# Side-chain replacements in a minibinder against hydroxyisourate hydrolase

The site on hydroxyisourate hydrolase from Pseudomonadota posed a problem of mixed chemistry. Its strands presented histidines, aliphatic side chains and exposed backbone, with acidic and basic residues close by, so a binder had to cover nonpolar surface while accommodating polar groups and both signs of charge.

Target sequence: MPGISVHVVDVSRGLPARGMRVEVTRIEPDGTRRRVGGGEIGDGGLLDDGALGRGDGVIAGLYEVELAVGDWFRAQGVDVGQPAFQESIVYRFGHAVPAEHVHLPIKLSPWGVSVWRGH

Starting 66-residue minibinder: SKIKEAQLRLIKHQIEELIKLIKERERLEKYGGSKDDKYEAEYLKILIKYISKDIEHDIDEYLATN

Predicted structure:
């Protein structure tokens, strides 16, 4: 099944990153950026974009997921400064087989991030 | 330790999310019938698979933490 799903958690406090803003864009071969999805992380840590999750607008190409990490930690009451060391995180990945689902688990703290392709 | 406590708290949240996904899939399979319901059920099936794998990974990580 096609689609892109994103799961974001704060490992420093053991919490889903509920409310974090996320954007997903495709980078065309000519460098043009096209927004393909986004929204807020839901209660359980999944990006709340069912259309993207089901594959609407997903074709083969290069993608970026951008996470508004600094704003989120400040809203959580965590003093990360302005700008935070990780004010935003941008992860670029390739998706060559659009019929295959891409799941991205993302673990973060104020000072670090881990992203991989889920299996 | 505080790290292990945070890890268990995260696993608890992931299990709660998994249960929500299972219940919504059950609702769609029992009472949904539209083309959109069919697509949503396929998506939930994929999410259930991946969240289950994420929990397994996090359990292994917890057990490996000193």
């Amino acid at each position: 099944m096609p689609g892109i799903s994103v799961h974001v958690v704060d490992v420093s406090r053991g919490l889903p990153a509920r409310g974090m803003r996320v954007e997903v864009t495709r980078i065309e071969p000519d460098g043009t950026r096209r927004r393909v999805g986004g929204g807020e992380i839901g209660d359980g840590g999944l990006l709340d974009d069912g259309a993207l999750g089901r594959g609407d607008g997903v074709i083969a190409g290069l993608y970026e997921v951008e996470l508004a990490v600094g704003d989120w930690f400040r809203a959580q009451g965590v003093d990360v400064g302005q700008p935070a060391f990780q004010e935003s995180i941008v992860y670029r990945f390739g998706h060559a087989v659009p019929a295959e689902h891409v799941h991205l688990p993302i673990k973060l703290s104020p000072w670090g991030v881990s992203v991989w392709r889920g299996h | 330790s505080k790290i292990k406590e945070a890890q268990l708290r995260l696993i608890k949240h992931q299990i709660e999310e998994l249960i929500k996904l299972i219940k919504e899939r059950e609702r769609l399979e029992k009472y949904g019938g539209s083309k959109d319901d069919k697509y949503e059920a396929e998506y939930l099936k994929i999410l259930i698979k991946y969240i289950s794998k994420d929990i397994e990974h996090d359990i292994d990580e917890y057990l490996a933490t000193n």

Binder helix 1 lay against target residues R13 to P16 and reached G44 and L46. Helix 2 ran from target M1 and R54, past H101 and H103, to K107. All structures and effects on binding reported here came from computational prediction, not laboratory measurement. Each round made replacements in the best design so far, the template, and only an improved variant took its place.

Round 1. The H57Y variant, altered in helix 2, was predicted to bind neither better nor worse than the template. Tyrosine kept the histidine's packing against target W116 and also reached target K107, without evident benefit.

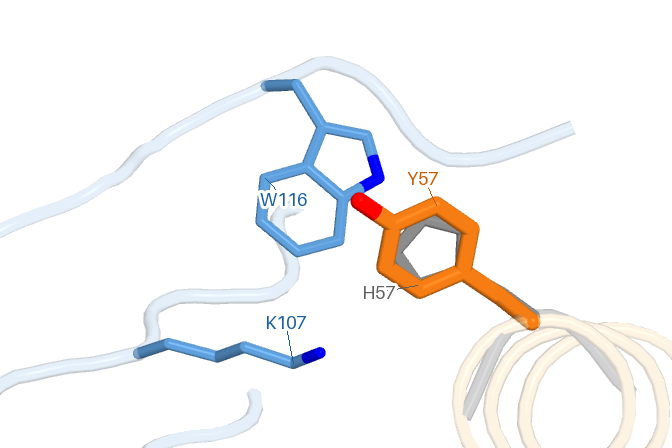
H57Y beside target K107 and W116, with the old side chain gray, the new one orange and target residues blue. These views use one predicted model apiece and draw its polar contacts as dashes; some don't hold up in repeat predictions, and the text doesn't count them.

Round 2. The predicted effect of L10Q, in helix 1, was neutral. Like leucine, glutamine lay against target V9 and G14 and kept the backbone-to-backbone hydrogen bond with G14. Elsewhere, binder Y50 gained a hydrogen bond to the target H101 backbone.

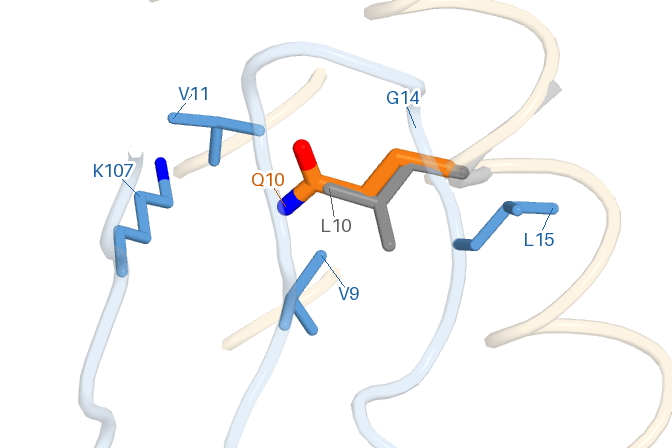
L10Q with target V9, V11, G14, L15 and K107.

Round 3. D58S helped modelled binding and entered the template. On helix 2, a salt bridge to target K107 became a serine hydrogen bond, and binder H57 also bonded to that lysine. The smaller side chain may have let K107 settle better among its partners. Binder A6 gained contact with target R13, while binder Q14 drew back from target H7.

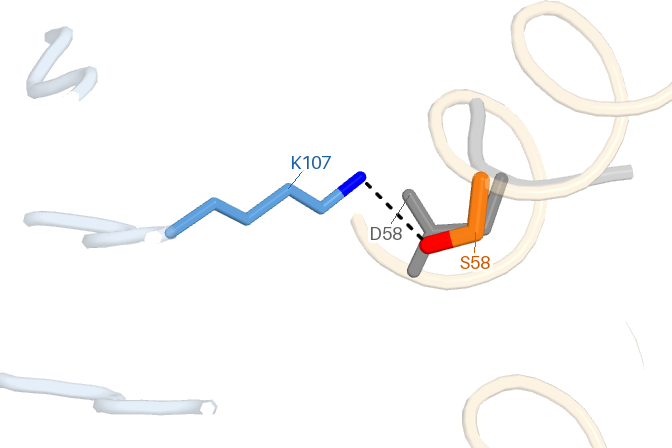
D58S beside target K107.

Round 4. The R9E+Q14H variant looked like a worse binder than the template in the prediction. Glutamate lost the arginine's hydrogen bond to the target R13 backbone, and the bonds from binder L10 to target G14 and binder S58 to target K107 also disappeared. The new histidine packed against target H7, to which binder D54 gained a hydrogen bond. Weaker anchoring of helix 1 was a plausible cause, although neither replacement was isolated.

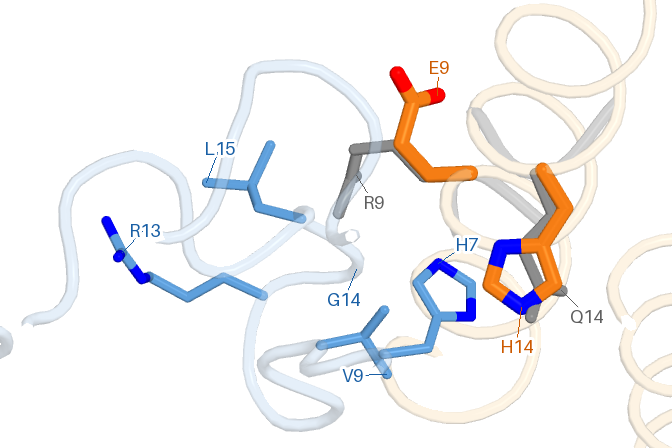
R9E+Q14H with target H7, V9, R13, G14 and L15.

Round 5. The computed effect of E17K+Y39R was favorable, and both were carried forward. On helix 1, lysine kept the contacts with target G44 and L46 and added a hydrogen bond to the backbone of target D43, which also formed a salt bridge with binder K20. On helix 2, arginine gave up the tyrosine's contact with target M1 and paired with target D56, despite lying near the like charge of target R54. Better matching of the target's acidic residues may have explained the gain.

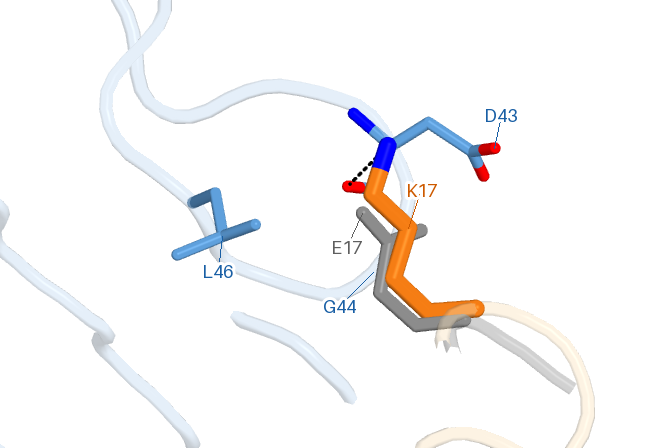
E17K with target D43, G44 and L46.

Round 6. The reversal K17E was binding-neutral in the model. Binder positions 17 and 20 lost their interactions with target D43, while binder L21 regained contact with target L46. This suggested that Y39R had supplied much of the preceding gain. The template retained K17.

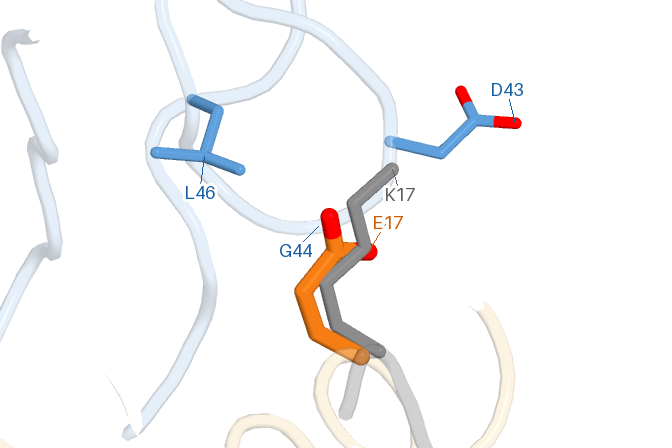
K17E with target D43, G44 and L46.

Round 7. The L47K variant was predicted to bind far worse than the template. Lysine on helix 2 still touched target L46, as leucine had, but binder K17 lost its packing there, as did binder H57 at target K107. The likely cost was placing a charge against nonpolar surface, away from water.

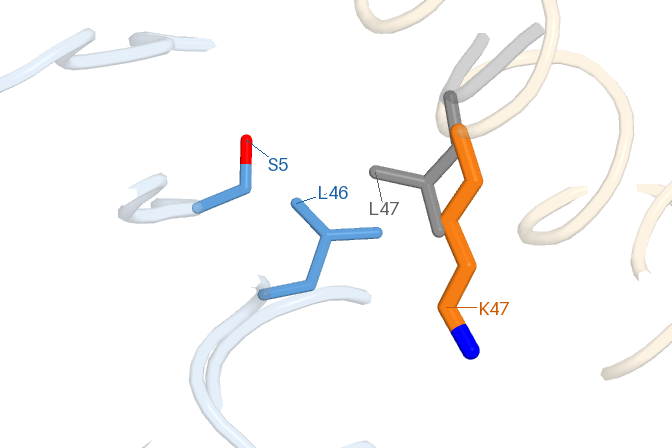
L47K with target S5 and L46.

Round 8. The effect of Q14I on predicted binding was favorable, and the template acquired I14. Both side chains rested against target H7. Binder L10 gained packing with target L15 and binder E61 with target K107, while binder K17 lost its hydrogen bond to the target D43 backbone. Removing a polar amide may have let helix 1 seat better.

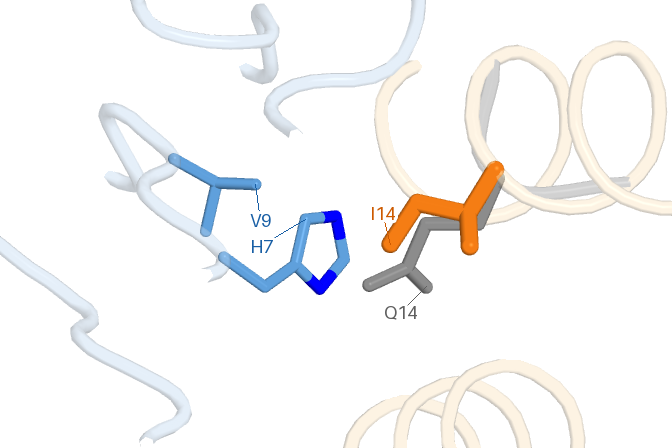
Q14I with target H7 and V9.

Round 9. A6V+I14Q hindered modelled binding. Valine touched target R13 as alanine had, and glutamine still met target H7, but the packing just gained by binder L10 and E61 was lost. Because this mirrored round 8, the returning glutamine was the likelier cause.

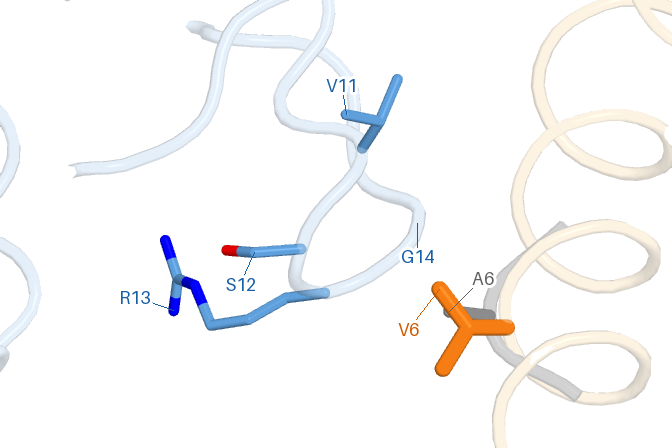
A6V with target V11, S12, R13 and G14.

Round 10. The G33S variant looked neither better nor worse than the template in the prediction. This binder loop position made no lasting contact with the target as either residue.

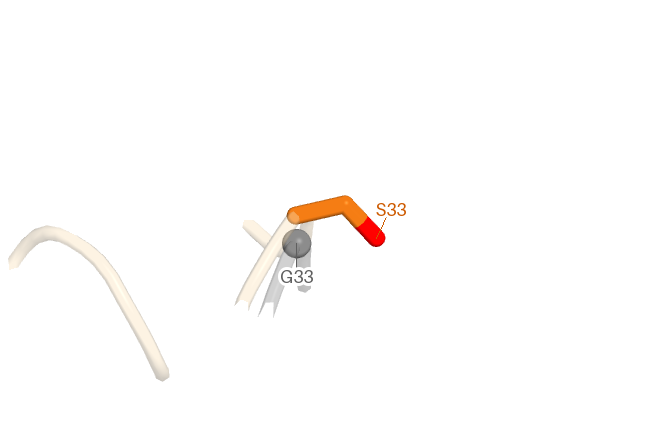
G33S, with no target residue near enough to be drawn.

Round 11. The computed effect of E61Y was detrimental. Glutamate on helix 2 had packed against target K107 and formed a salt bridge with it, whereas tyrosine found no stable partner. Loss of the charge pair probably accounted for the decline.

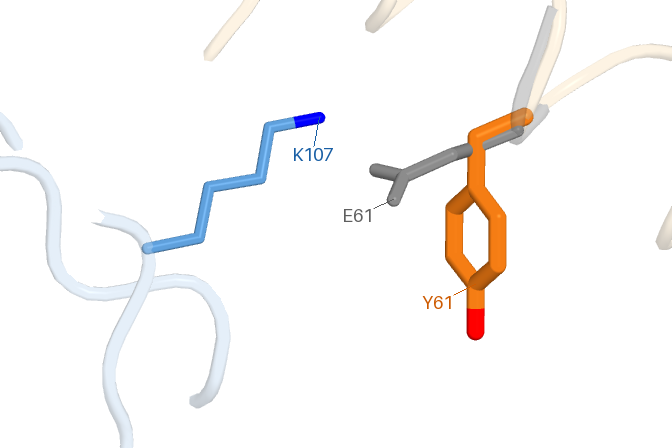
E61Y beside target K107.

Round 12. L21F+L47I severely hindered predicted binding, and the binder could not be placed reliably on the target. In the template, binder L47 rested on target L46, which binder L21 only grazed. A bulkier ring or a β-branched side chain might have disturbed this fit, but no dependable new contacts were available to show how.

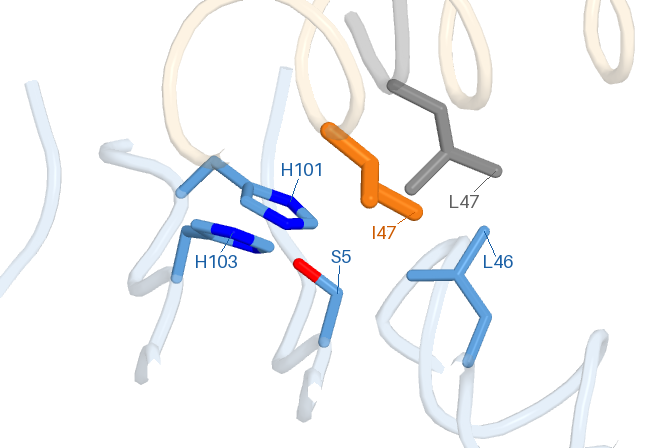
L47I, laid onto the template's pose, with target S5, L46, H101 and H103.

Round 13. The I14L+K53S variant was predicted to bind about as well as the template. Leucine preserved the contact with target H7, and serine, like lysine, only brushed target H119. Some packing against target M1, L15 and L46 was lost elsewhere without apparent cost.

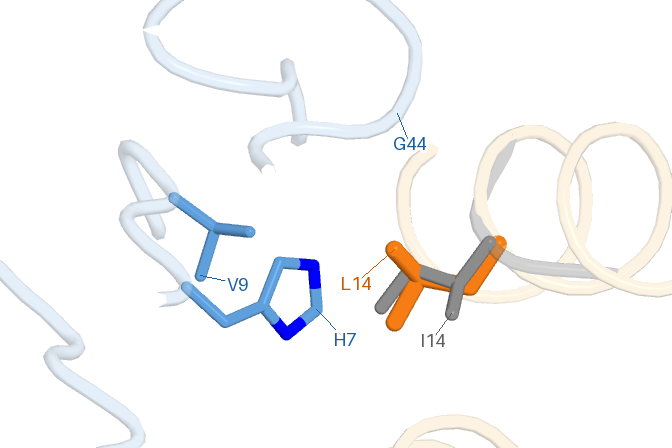
I14L with target H7, V9 and G44.

Round 14. The modelled effect of R9Q was neutral. Glutamine kept the hydrogen bond to the target R13 backbone and added one to that of target G14. This helix 1 position therefore seemed to call for a hydrogen-bond donor more than a positive charge.

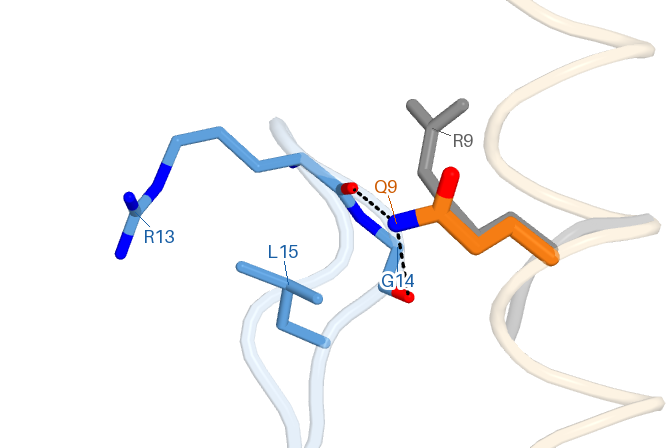
R9Q with target R13, G14 and L15.

Round 15. L10I+K17Q greatly hindered computed binding. Isoleucine touched target V11 instead of L15 and lost the backbone hydrogen bond with target G14. Glutamine bonded to the target G44 backbone, but the salt bridges to target D43 vanished, as did the contact of binder D54 with target H7. Since round 6 had tolerated similar losses at D43 and H7, suspicion fell mainly on the isoleucine, though it was not tested alone.

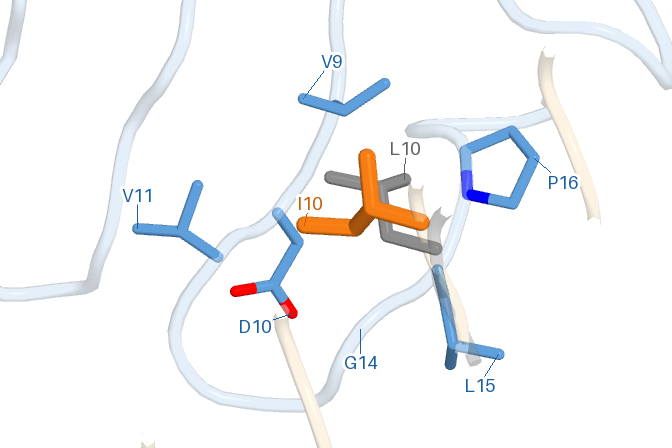
L10I with target V9, V11, G14 and L15 among its neighbours.

Round 16. The Y50W+K53L variant looked like a worse binder than the template in the model. Tryptophan met the same target residues as tyrosine (H101, H103, G118 and H119), and leucine lost only a marginal contact with H119. These helix 2 contacts did not explain the decline.

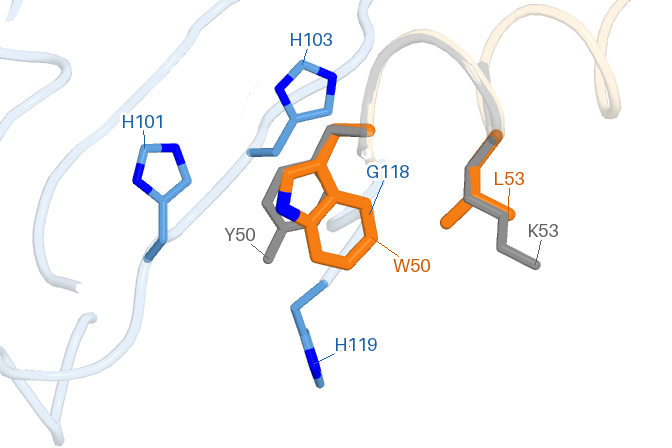
Y50W+K53L with target H101, H103, G118 and H119.

Round 17. The predicted effect of L10V+H57Q was detrimental. Valine lost the packing with target L15 and the backbone bond with target G14, while glutamine kept target W116 but released target K107. Either could have contributed, although the resemblance to round 15 suggested that β-branching at binder position 10 hampered the close approach of the backbones.

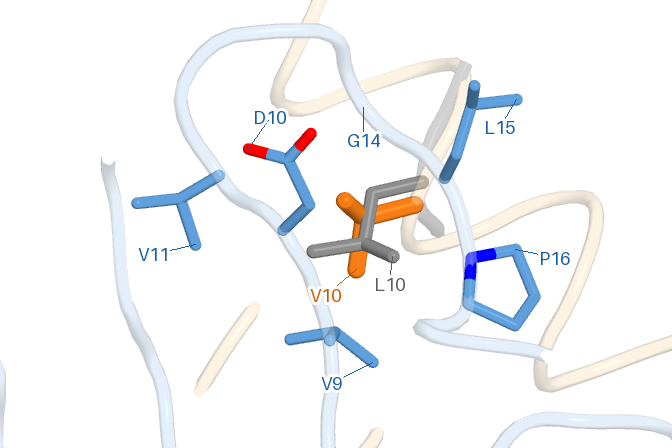
L10V with target V9, G14 and L15 among its neighbours.

Round 18. Y50H was binding-neutral in the prediction. The smaller ring stayed against target H103 and H119 but no longer reached target H101 or G118, so those contacts appeared dispensable at this position.

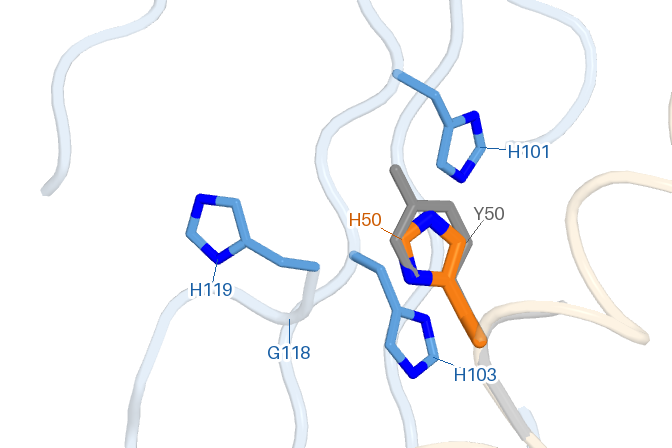
Y50H with target H101, H103, G118 and H119.

Round 19. The I14G+Y50F variant was computed to bind neither better nor worse than the template. Phenylalanine reproduced the tyrosine's contacts without a hydroxyl, while glycine gave up the contact with target H7. Unless the replacements offset each other, the gain in round 8 probably owed more to removing glutamine than to isoleucine packing.

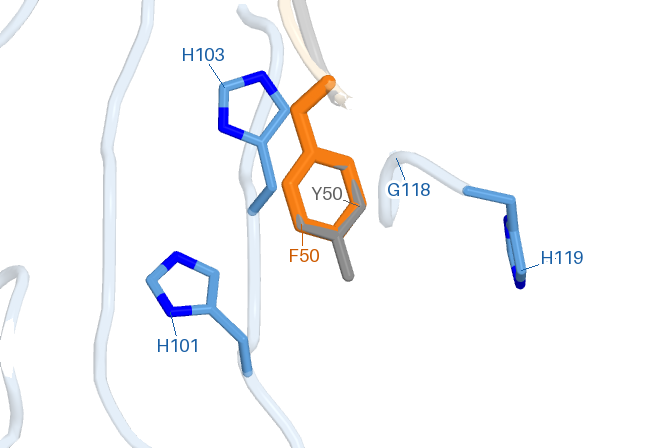
Y50F with target H101, H103, G118 and H119.

The best design was the template established in round 8, carrying Q14I+E17K+Y39R+D58S. It was predicted to bind far better than the starting design, and its interface was modelled with confidence.

Final sequence: SKIKEAQLRLIKHIIEKLIKLIKERERLEKYGGSKDDKREAEYLKILIKYISKDIEHSIDEYLATN

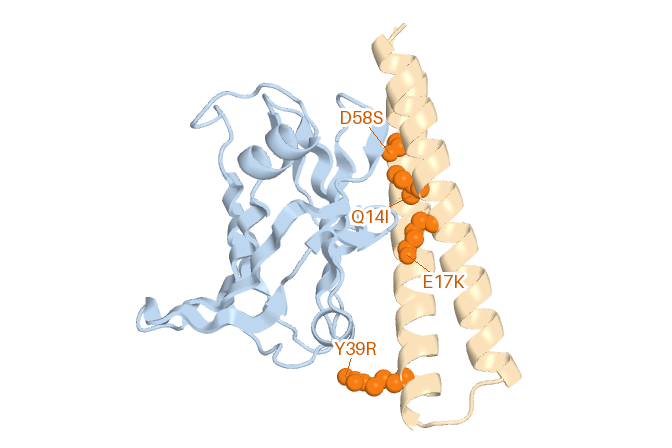
The final complex, with the target pale blue, the binder pale orange and the Q14I+E17K+Y39R+D58S side chains as orange spheres.

On binder helix 1, the predictions favored close pairing with the target backbone at R13 and G14, through a donor at position 9 (arginine or glutamine) and a residue without β-branching at position 10 (leucine or glutamine). Binder position 14 did better with isoleucine than glutamine, while position 17 accepted either charge. On helix 2, they favored leucine at 47 against target L46, probably arginine at 39 near target D56, and a polar group of H57, S58 and E61 around target K107. A single aromatic ring at binder position 50 sufficed against the target's histidines.

The predictions argued against lysine at binder position 47 and against trading the E61 carboxylate for tyrosine. R9E+Q14H, L21F+L47I, Y50W+K53L and the variants with β-branching at position 10 were also disfavored, although that evidence came only from paired replacements.